# Fitting an antibody to a charged face of a HigA antidote

Carboxylates are well served by water, and a binder that covers them must offer something in return. This site, on an addiction module antidote protein of the HigA family from Pseudomonadota, has several, with a tyrosine, an arginine and a histidine a little further along the chain. How can one antibody Fv suit such mixed chemistry?

Target sequence: MTIRRQDVDAGRIDFKDMMRGSRKVYLPHPGRILMQEWLEPLDISAYRLAHELAVPLSRISAILNGKRSISADTALRLARFFSTSPNLWLGLQQAYDLDQERRLSGRQIESAVHPLGREAA

Starting binder: VH: EVQLVQSGAEVKKPGESLKISCKGSGYTFTDYWIGWVRQMPGKGLEWMGIINPRRSLIRYSPSFQGQVTISADKSISTAYLQWSSLKASDTAMYYCARRFDLLLYLEFWGQGTLVTVSS VL: DIQMTQSPSSLSASVGDRVTITCRASQSVYRALNWYQQKPGKAPKLLIYAADNLESGVPSRFSGSGSGTDFTLTISSLQPEDFATYYCQQSWDSPRTFGQGTKVEVK

In silico complex, binder last:
Amino acid sequence: MTIRRQDVDAGRIDFKDMMRGSRKVYLPHPGRILMQEWLEPLDISAYRLAHELAVPLSRISAILNGKRSISADTALRLARFFSTSPNLWLGLQQAYDLDQERRLSGRQIESAVHPLGREAA
Amino acid sequence: EVQLVQSGAEVKKPGESLKISCKGSGYTFTDYWIGWVRQMPGKGLEWMGIINPRRSLIRYSPSFQGQVTISADKSISTAYLQWSSLKASDTAMYYCARRFDLLLYLEFWGQGTLVTVSS
Amino acid sequence: DIQMTQSPSSLSASVGDRVTITCRASQSVYRALNWYQQKPGKAPKLLIYAADNLESGVPSRFSGSGSGTDFTLTISSLQPEDFATYYCQQSWDSPRTFGQGTKVEVK
Repeated sequence: MTIRRQDVDAGRIDFKDMMRGSRKVYLPHPGRILMQEWLEPLDISAYRLAHELAVPLSRISAILNGKRSISADTALRLARFFSTSPNLWLGLQQAYDLDQERRLSGRQIESAVHPLGREAA
Repeated sequence: EVQLVQSGAEVKKPGESLKISCKGSGYTFTDYWIGWVRQMPGKGLEWMGIINPRRSLIRYSPSFQGQVTISADKSISTAYLQWSSLKASDTAMYYCARRFDLLLYLEFWGQGTLVTVSS
Repeated sequence: DIQMTQSPSSLSASVGDRVTITCRASQSVYRALNWYQQKPGKAPKLLIYAADNLESGVPSRFSGSGSGTDFTLTISSLQPEDFATYYCQQSWDSPRTFGQGTKVEVK
């Protein structure tokens, strides 16, 4: 799955496809997308991003290295700086989290939790 | 160990073409940007431009836009700096350097390639 | 482009001296300021990044200070191996411009 800035600018992102079941290819951490689709093309350092967002550099570094989630606070700041919807960043994070959890616990969850039966009596 | 090894010194005449190289080793080449810096005889350092080898994304200093071509061949972990028509004013030492992406400083430098352009 | 002006352009010093080199940016670069050392015939070497952080392996006699537009590199007690040219570089905005250099020569 590749999220490109030009698709965001054009309003072409549909997160429903990203949240569908198991995938063979891992979804990238949102920090990777931020690096590849915003920071690199705009030639903005992690240091400058942290300064412009008014957050500690350690937060940005951890997000870019895949060690920290994009919180609602960070999503609002990114959205304002880059003129995106906050839901872009939260949606990328949600899709990533779901992909990771399916891979980690999916079989266990399916074994332990069963769909609710709703047959008429 | 991280190393950037540049091609050897060049002696050229005005109007000739030239392509010099910078081979990275000791790390994953496509994970880092490679920058180029010029140093004219007796002068300071000038930032020329930089390339992301993974994506072939290239940025030039305005002073060097259209004057040189930066490229890379990621299959052999090598970045290039190229002139289509050298001028005497291109006589200089040229360094490549690997960029630290967090803060954008140049952390590892090649040994330099001396380019001499004379009639 | 952000212009970087170093002062002095050169200085003469003896081993043991305290050496101070300054760098001024034409607009704020906040703390995105790096210092490099270059010895004759050699490639530059990173000394200090982000205004005041020593690169690994750099002796503690080197220190950096400043933010915004005015920055200082200090060598607390000059050693024989410290005779070199020193460059500042801003990394806030593109292009990542260098200062013109400060040559530290033996007195």

All structures and binding effects here are computed, not measured. HC and LC mark the binder's heavy and light chains, and numbering is sequential along each chain. Each candidate is compared with the baseline, the best design so far.

## HC Leu102Ile and Leu103Met

Problem: How would binding shift if CDR-H3 took on HC Leu102Ile and Leu103Met?

Solution: It would probably not shift, so the baseline stays. HC Leu102 makes backbone hydrogen bonds with target Ala46 and Tyr47 and lies against target Ala46, Leu57 and Ser61. Isoleucine, branching nearer the backbone, keeps only the Ala46 packing, while methionine takes over HC Leu103's contact with target Tyr47. The contacts do not explain why the losses cost so little.

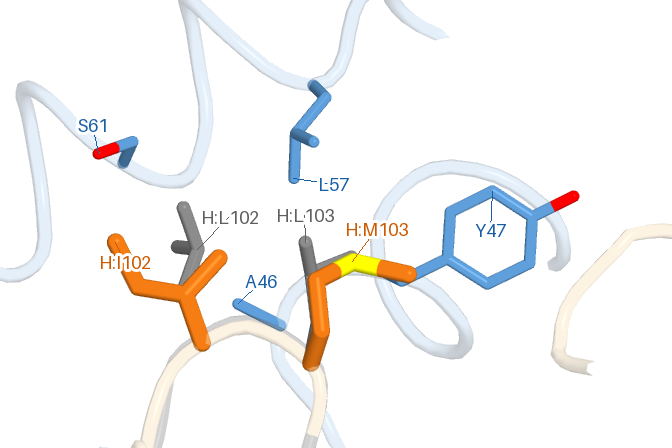
HC Leu102Ile and Leu103Met by target Ala46, Tyr47, Leu57 and Ser61, with old side chains gray, new ones orange and target residues blue. The close-ups each come from a single predicted structure, whose polar contacts are dashed; the discussion ignores those that don't recur across predictions.

## HC Trp33Tyr and LC Ser94Asp

Problem: How is binding affected by HC Trp33Tyr in CDR-H1 with LC Ser94Asp in CDR-L3?

Solution: Negatively, the prediction says, and the baseline stands. HC Tyr33 trades tryptophan's packing on target Glu40 for a hydrogen bond to its backbone, and HC Leu102 leaves target Ser61. LC Ser94 hydrogen-bonds to target Asp43, whereas aspartate sets one negative charge beside another. Repulsion is a plausible cause, though neither replacement is tested alone.

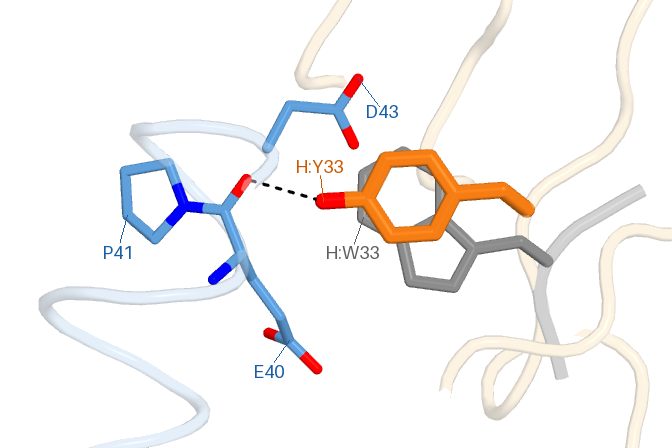
HC Trp33Tyr near target Glu40, Pro41 and Asp43.

## HC Arg55Phe and Leu102Arg

Problem: Does HC Arg55Phe in CDR-H2, with Leu102Arg in CDR-H3, represent an improvement in binding?

Solution: No, a large predicted regression, and both are dropped. The candidate cannot be placed reliably, so we reason from the baseline. Phenylalanine can supply neither HC Arg55's salt bridge to target Glu37 nor its hydrogen bond to the target Gln36 backbone. Arginine at HC 102 would bring charge where leucine has largely nonpolar neighbours. Either could be responsible.

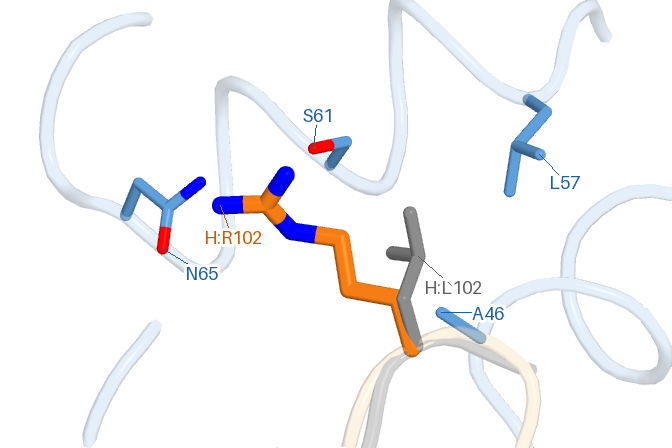
HC Leu102Arg, laid onto the earlier design's pose, near target Ala46, Leu57, Ser61 and Asn65.

## LC Arg31Asn and Ala32Gly

Problem: Do LC Arg31Asn and Ala32Gly, in CDR-L1, make this a weaker binder?

Solution: Yes, a weaker one by prediction, so the baseline holds. Both original residues rest against target Tyr47, and LC Arg31 adds a backbone hydrogen bond to it. The candidate's pose is uncertain, but smaller side chains and glycine's flexibility may loosen the loop around that ring.

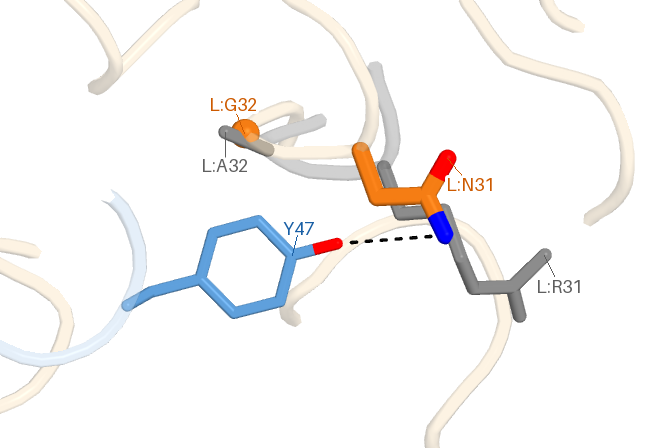
LC Arg31Asn and Ala32Gly beside target Tyr47.

## LC Ser91Gln and Trp92Met

Problem: Do LC Ser91Gln and Trp92Met, in CDR-L3, disrupt association with the target?

Solution: Yes, modelled association is severely disrupted, and neither is kept. LC Ser91 only grazes target Ser45, but LC Trp92 spreads across target Tyr47, Arg48 and His51. No dependable pose emerges. Methionine may be a poor substitute for the broad indole, or glutamine may crowd the loop.

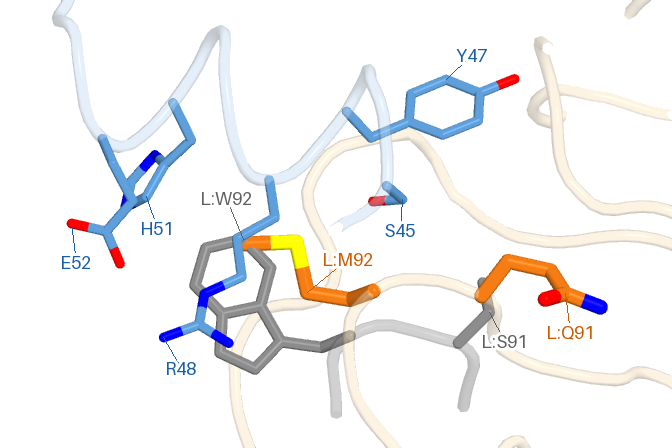
LC Trp92Met and Ser91Gln near target Ser45, Tyr47, Arg48 and His51.

## HC Arg59Phe and LC Tyr30Thr

Problem: How would binding shift with HC Arg59Phe in CDR-H2 and LC Tyr30Thr in CDR-L1?

Solution: It would probably stay level, leaving the baseline in place. HC Phe59 keeps arginine's packing on target Asp43 but loses its hydrogen bond to the target Pro41 backbone. LC Thr30, like tyrosine, touches target His51 and also hydrogen-bonds to target Tyr47. HC Leu102 slips off target Ala46 and Ser61. Gain and losses may cancel.

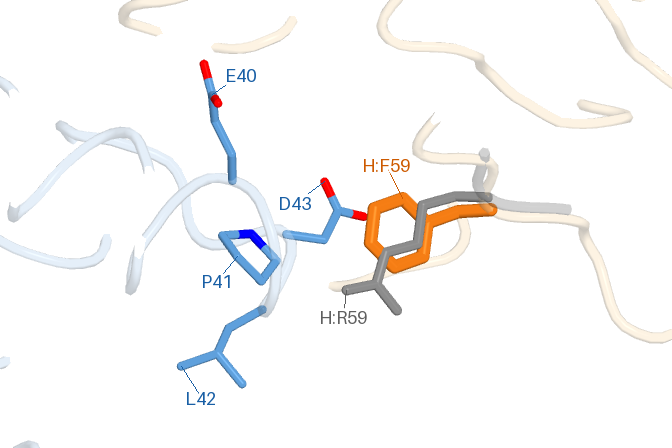
HC Arg59Phe near target Glu40, Pro41, Leu42 and Asp43.

## HC Leu57Val and LC Ala32Pro

Problem: How is binding affected by HC Leu57Val in CDR-H2 and LC Ala32Pro in CDR-L1?

Solution: In the prediction it isn't, really, and the baseline remains. The shorter valine loses leucine's contact with target Glu40 and Pro41, while proline preserves alanine's with target Tyr47. HC Arg55 releases target Gln36 and Glu37, but HC Arg59 finds the target Glu40 backbone, perhaps compensating.

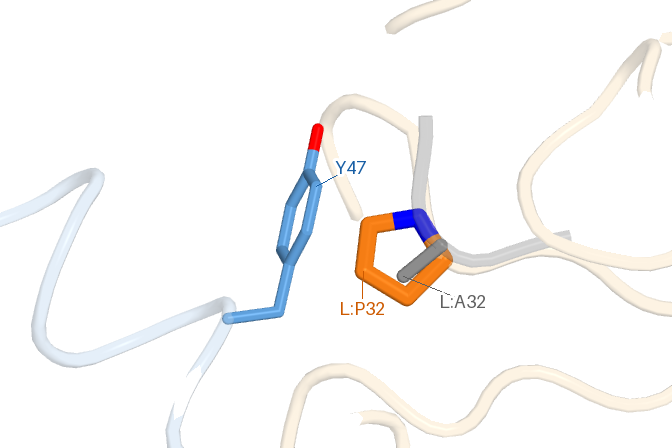
LC Ala32Pro beside target Tyr47.

## HC Leu104Phe and LC Arg31Lys

Problem: Does HC Leu104Phe in CDR-H3, with LC Arg31Lys in CDR-L1, represent an improvement?

Solution: Yes, a predicted improvement, and the pair enters the baseline. HC Leu104 packs against target Ser45 alone, whereas phenylalanine covers target Asp43, Ile44 and Ser45. LC Lys31 retains the backbone hydrogen bond to target Tyr47 but gives up arginine's packing. The ring's wider coverage of the target loop is the likelier benefit, although it is not isolated.

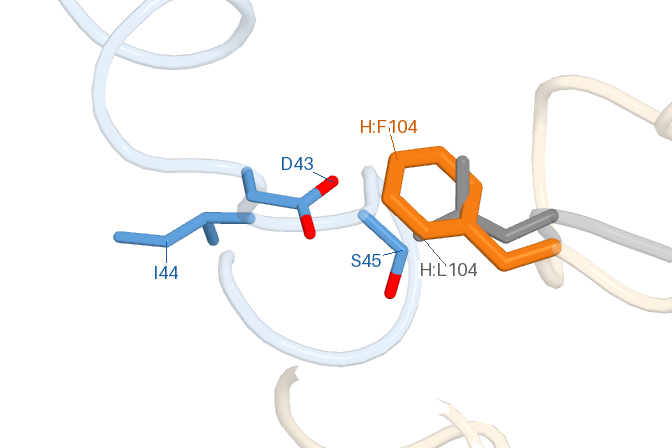
HC Leu104Phe by target Asp43, Ile44 and Ser45.

## LC Lys31Val and Trp92Lys

Problem: Do LC Lys31Val in CDR-L1 and Trp92Lys in CDR-L3 make this a weaker binder?

Solution: Yes, it is expected to be far weaker, and both are discarded. LC Val31 keeps the backbone bond to target Tyr47 and adds packing. LC Trp92 here covers target Tyr47, Arg48, His51 and Glu52, with a backbone bond to Arg48; lysine merely brushes that like-charged arginine. HC Arg55's salt bridge, by now with target Glu40, also goes, as does LC Ser94's bond to target Asp43. Losing the indole seems the main harm.

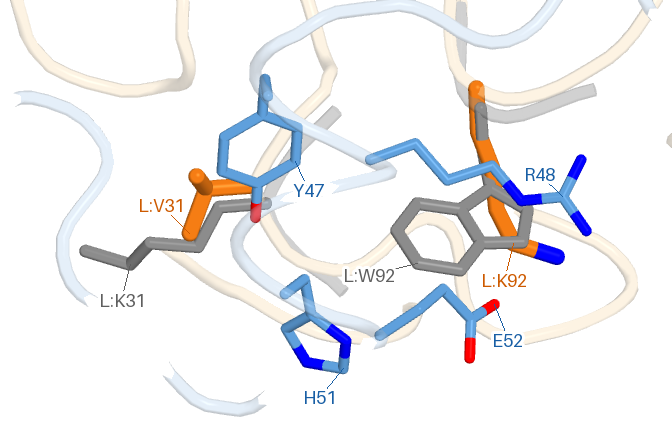
LC Trp92Lys and Lys31Val near target Tyr47, Arg48, His51 and Glu52.

## HC Asp31Ser and Leu103Met

Problem: Do HC Asp31Ser in CDR-H1 and Leu103Met in CDR-H3 disrupt association?

Solution: No, computed association is promoted, and both join the baseline. HC Asp31 has no lasting contact, and serine just reaches target Phe15. HC Met103 packs against target Ile3, where leucine meets target Tyr47. Flexible methionine may suit this nonpolar partner near the target's N-terminus, but it brings no net gain in its earlier pairing, so the setting or the serine may matter.

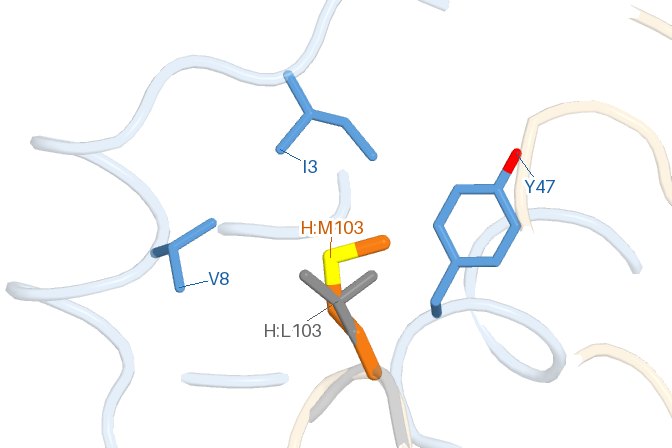
HC Leu103Met near target Ile3, Val8 and Tyr47, with the old binder laid onto the new pose.

## HC Ile58Thr and Phe100Asp

Problem: How would binding shift if the binder took on HC Ile58Thr in CDR-H2 and Phe100Asp in CDR-H3?

Solution: It would probably strengthen, and this becomes the baseline. Neither residue at HC 58 holds on to the target. HC Phe100 lies against target Val8 and Arg12, while aspartate has no persistent partner, and HC Leu102 loses target Leu57. Since contacts only disappear, they leave the gain unexplained.

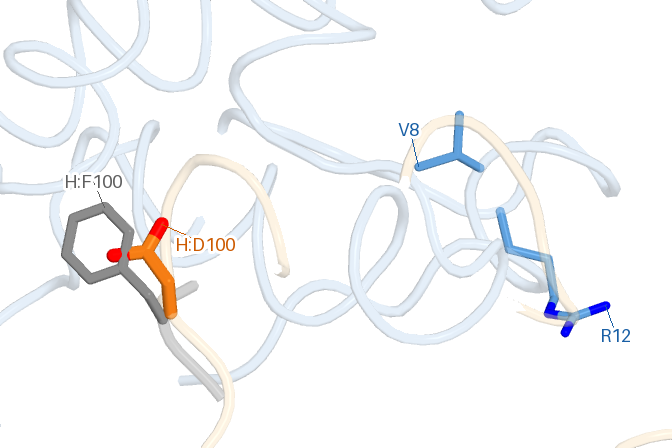
HC Phe100Asp near target Val8 and Arg12.

## LC Tyr30Phe and Trp92Gln

Problem: How is binding affected by LC Tyr30Phe in CDR-L1 and Trp92Gln in CDR-L3?

Solution: Negatively, as modelled, so the baseline is retained. LC Phe30 meets target His51 just as tyrosine does. LC Gln92 keeps tryptophan's packing on target Arg48 but not on Tyr47 or His51. HC Arg99's salt bridge to target Asp43 and LC Lys31's bond to target Tyr47 also vanish, suggesting that the indole helps seat the wider interface.

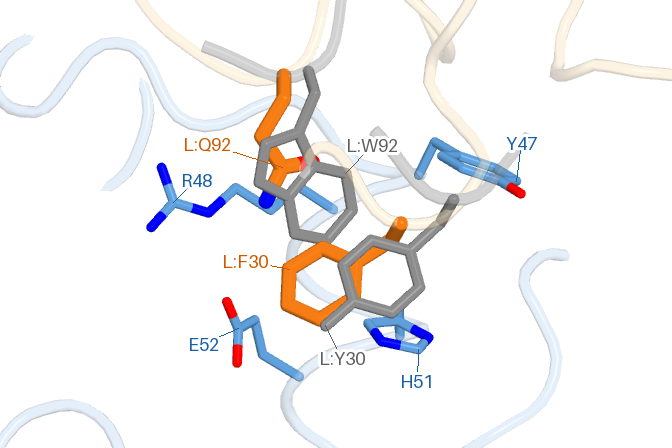
LC Trp92Gln and Tyr30Phe near target Tyr47, Arg48, His51 and Glu52.

## HC Arg54Lys and Arg59Lys

Problem: Does the CDR-H2 pair HC Arg54Lys and Arg59Lys represent an improvement?

Solution: No; predicted binding is neither better nor worse, and the arginines stay. HC Arg54 forms a salt bridge with target Glu40, whereas lysine sits near the like-charged target Arg32. HC Lys59 keeps the bond to the target Pro41 backbone, but the salt bridge arginine now makes with target Asp43 becomes simple packing. Other arginines serving these carboxylates may cushion the losses.

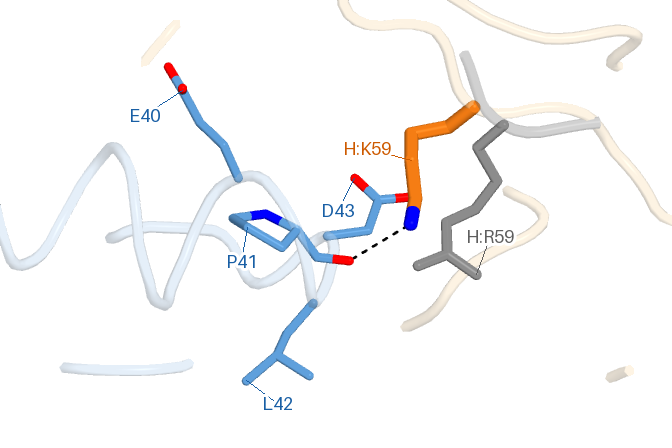
HC Arg59Lys near target Glu40, Pro41, Leu42 and Asp43.

## HC Leu57Val and Phe104Arg

Problem: Do HC Leu57Val in CDR-H2 and Phe104Arg in CDR-H3 make this a weaker binder?

Solution: Yes, much weaker by prediction, and neither is adopted. Valine again loses target Glu40. Replacing the ring over the target loop, HC Arg104 forms salt bridges with target Glu40 and Asp43, bonds to the Ile44 backbone and packs on Ser45. HC Trp33 and Arg99 also bond to target Glu40, but HC Asn52, Arg54 and Arg55 all lose their bonds to it. Because valine is tolerated in its earlier pairing, suspicion falls on the arginine, which may displace established partners.

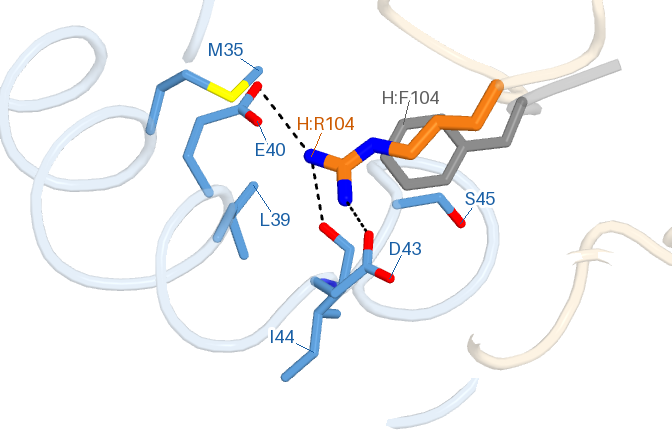
HC Phe104Arg among target Glu40, Asp43, Ile44 and Ser45.

## The resulting design

The best design carries HC Asp31Ser, Ile58Thr, Phe100Asp, Leu103Met and Leu104Phe, plus LC Arg31Lys. It is predicted to bind far better than the start, with a confidently modelled interface.

Final binder: VH: EVQLVQSGAEVKKPGESLKISCKGSGYTFTSYWIGWVRQMPGKGLEWMGIINPRRSLTRYSPSFQGQVTISADKSISTAYLQWSSLKASDTAMYYCARRDDLMFYLEFWGQGTLVTVSS VL: DIQMTQSPSSLSASVGDRVTITCRASQSVYKALNWYQQKPGKAPKLLIYAADNLESGVPSRFSGSGSGTDFTLTISSLQPEDFATYYCQQSWDSPRTFGQGTKVEVK

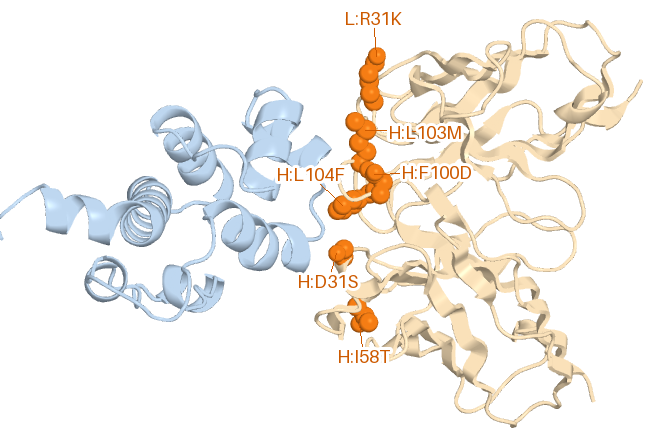
The whole final complex, target pale blue and binder pale orange, with side chains that differ from the start as orange spheres.

## What does this target want?

The predictions favor positive and hydrogen-bonding partners for the target's carboxylates. HC Asn52, Arg54 and Arg55 engage target Glu40, with HC Trp33 and Leu57 packed alongside. HC Arg59 and Arg99 and LC Ser94 and Arg96 serve target Asp43. Some substitution is tolerated at HC 54, 57 and 59.

They also favor broad rings: phenylalanine at HC 104 over target Asp43 to Ser45, and tryptophan at LC 92 across target Tyr47, Arg48 and His51. Around these, HC Leu102 and LC Lys31 hold target Tyr47 through backbone bonds, LC Ala32 and Tyr30 pack on target Tyr47 and His51 respectively, and LC Asp93 pairs with target Arg48.

Although every replacement is tested in a pair, the predictions argue against removing LC Trp92, shrinking LC 31 and 32 together, placing an acid at LC 94, or putting arginine at HC 102 or 104. On this surface, an extra salt bridge is no guarantee of better predicted binding.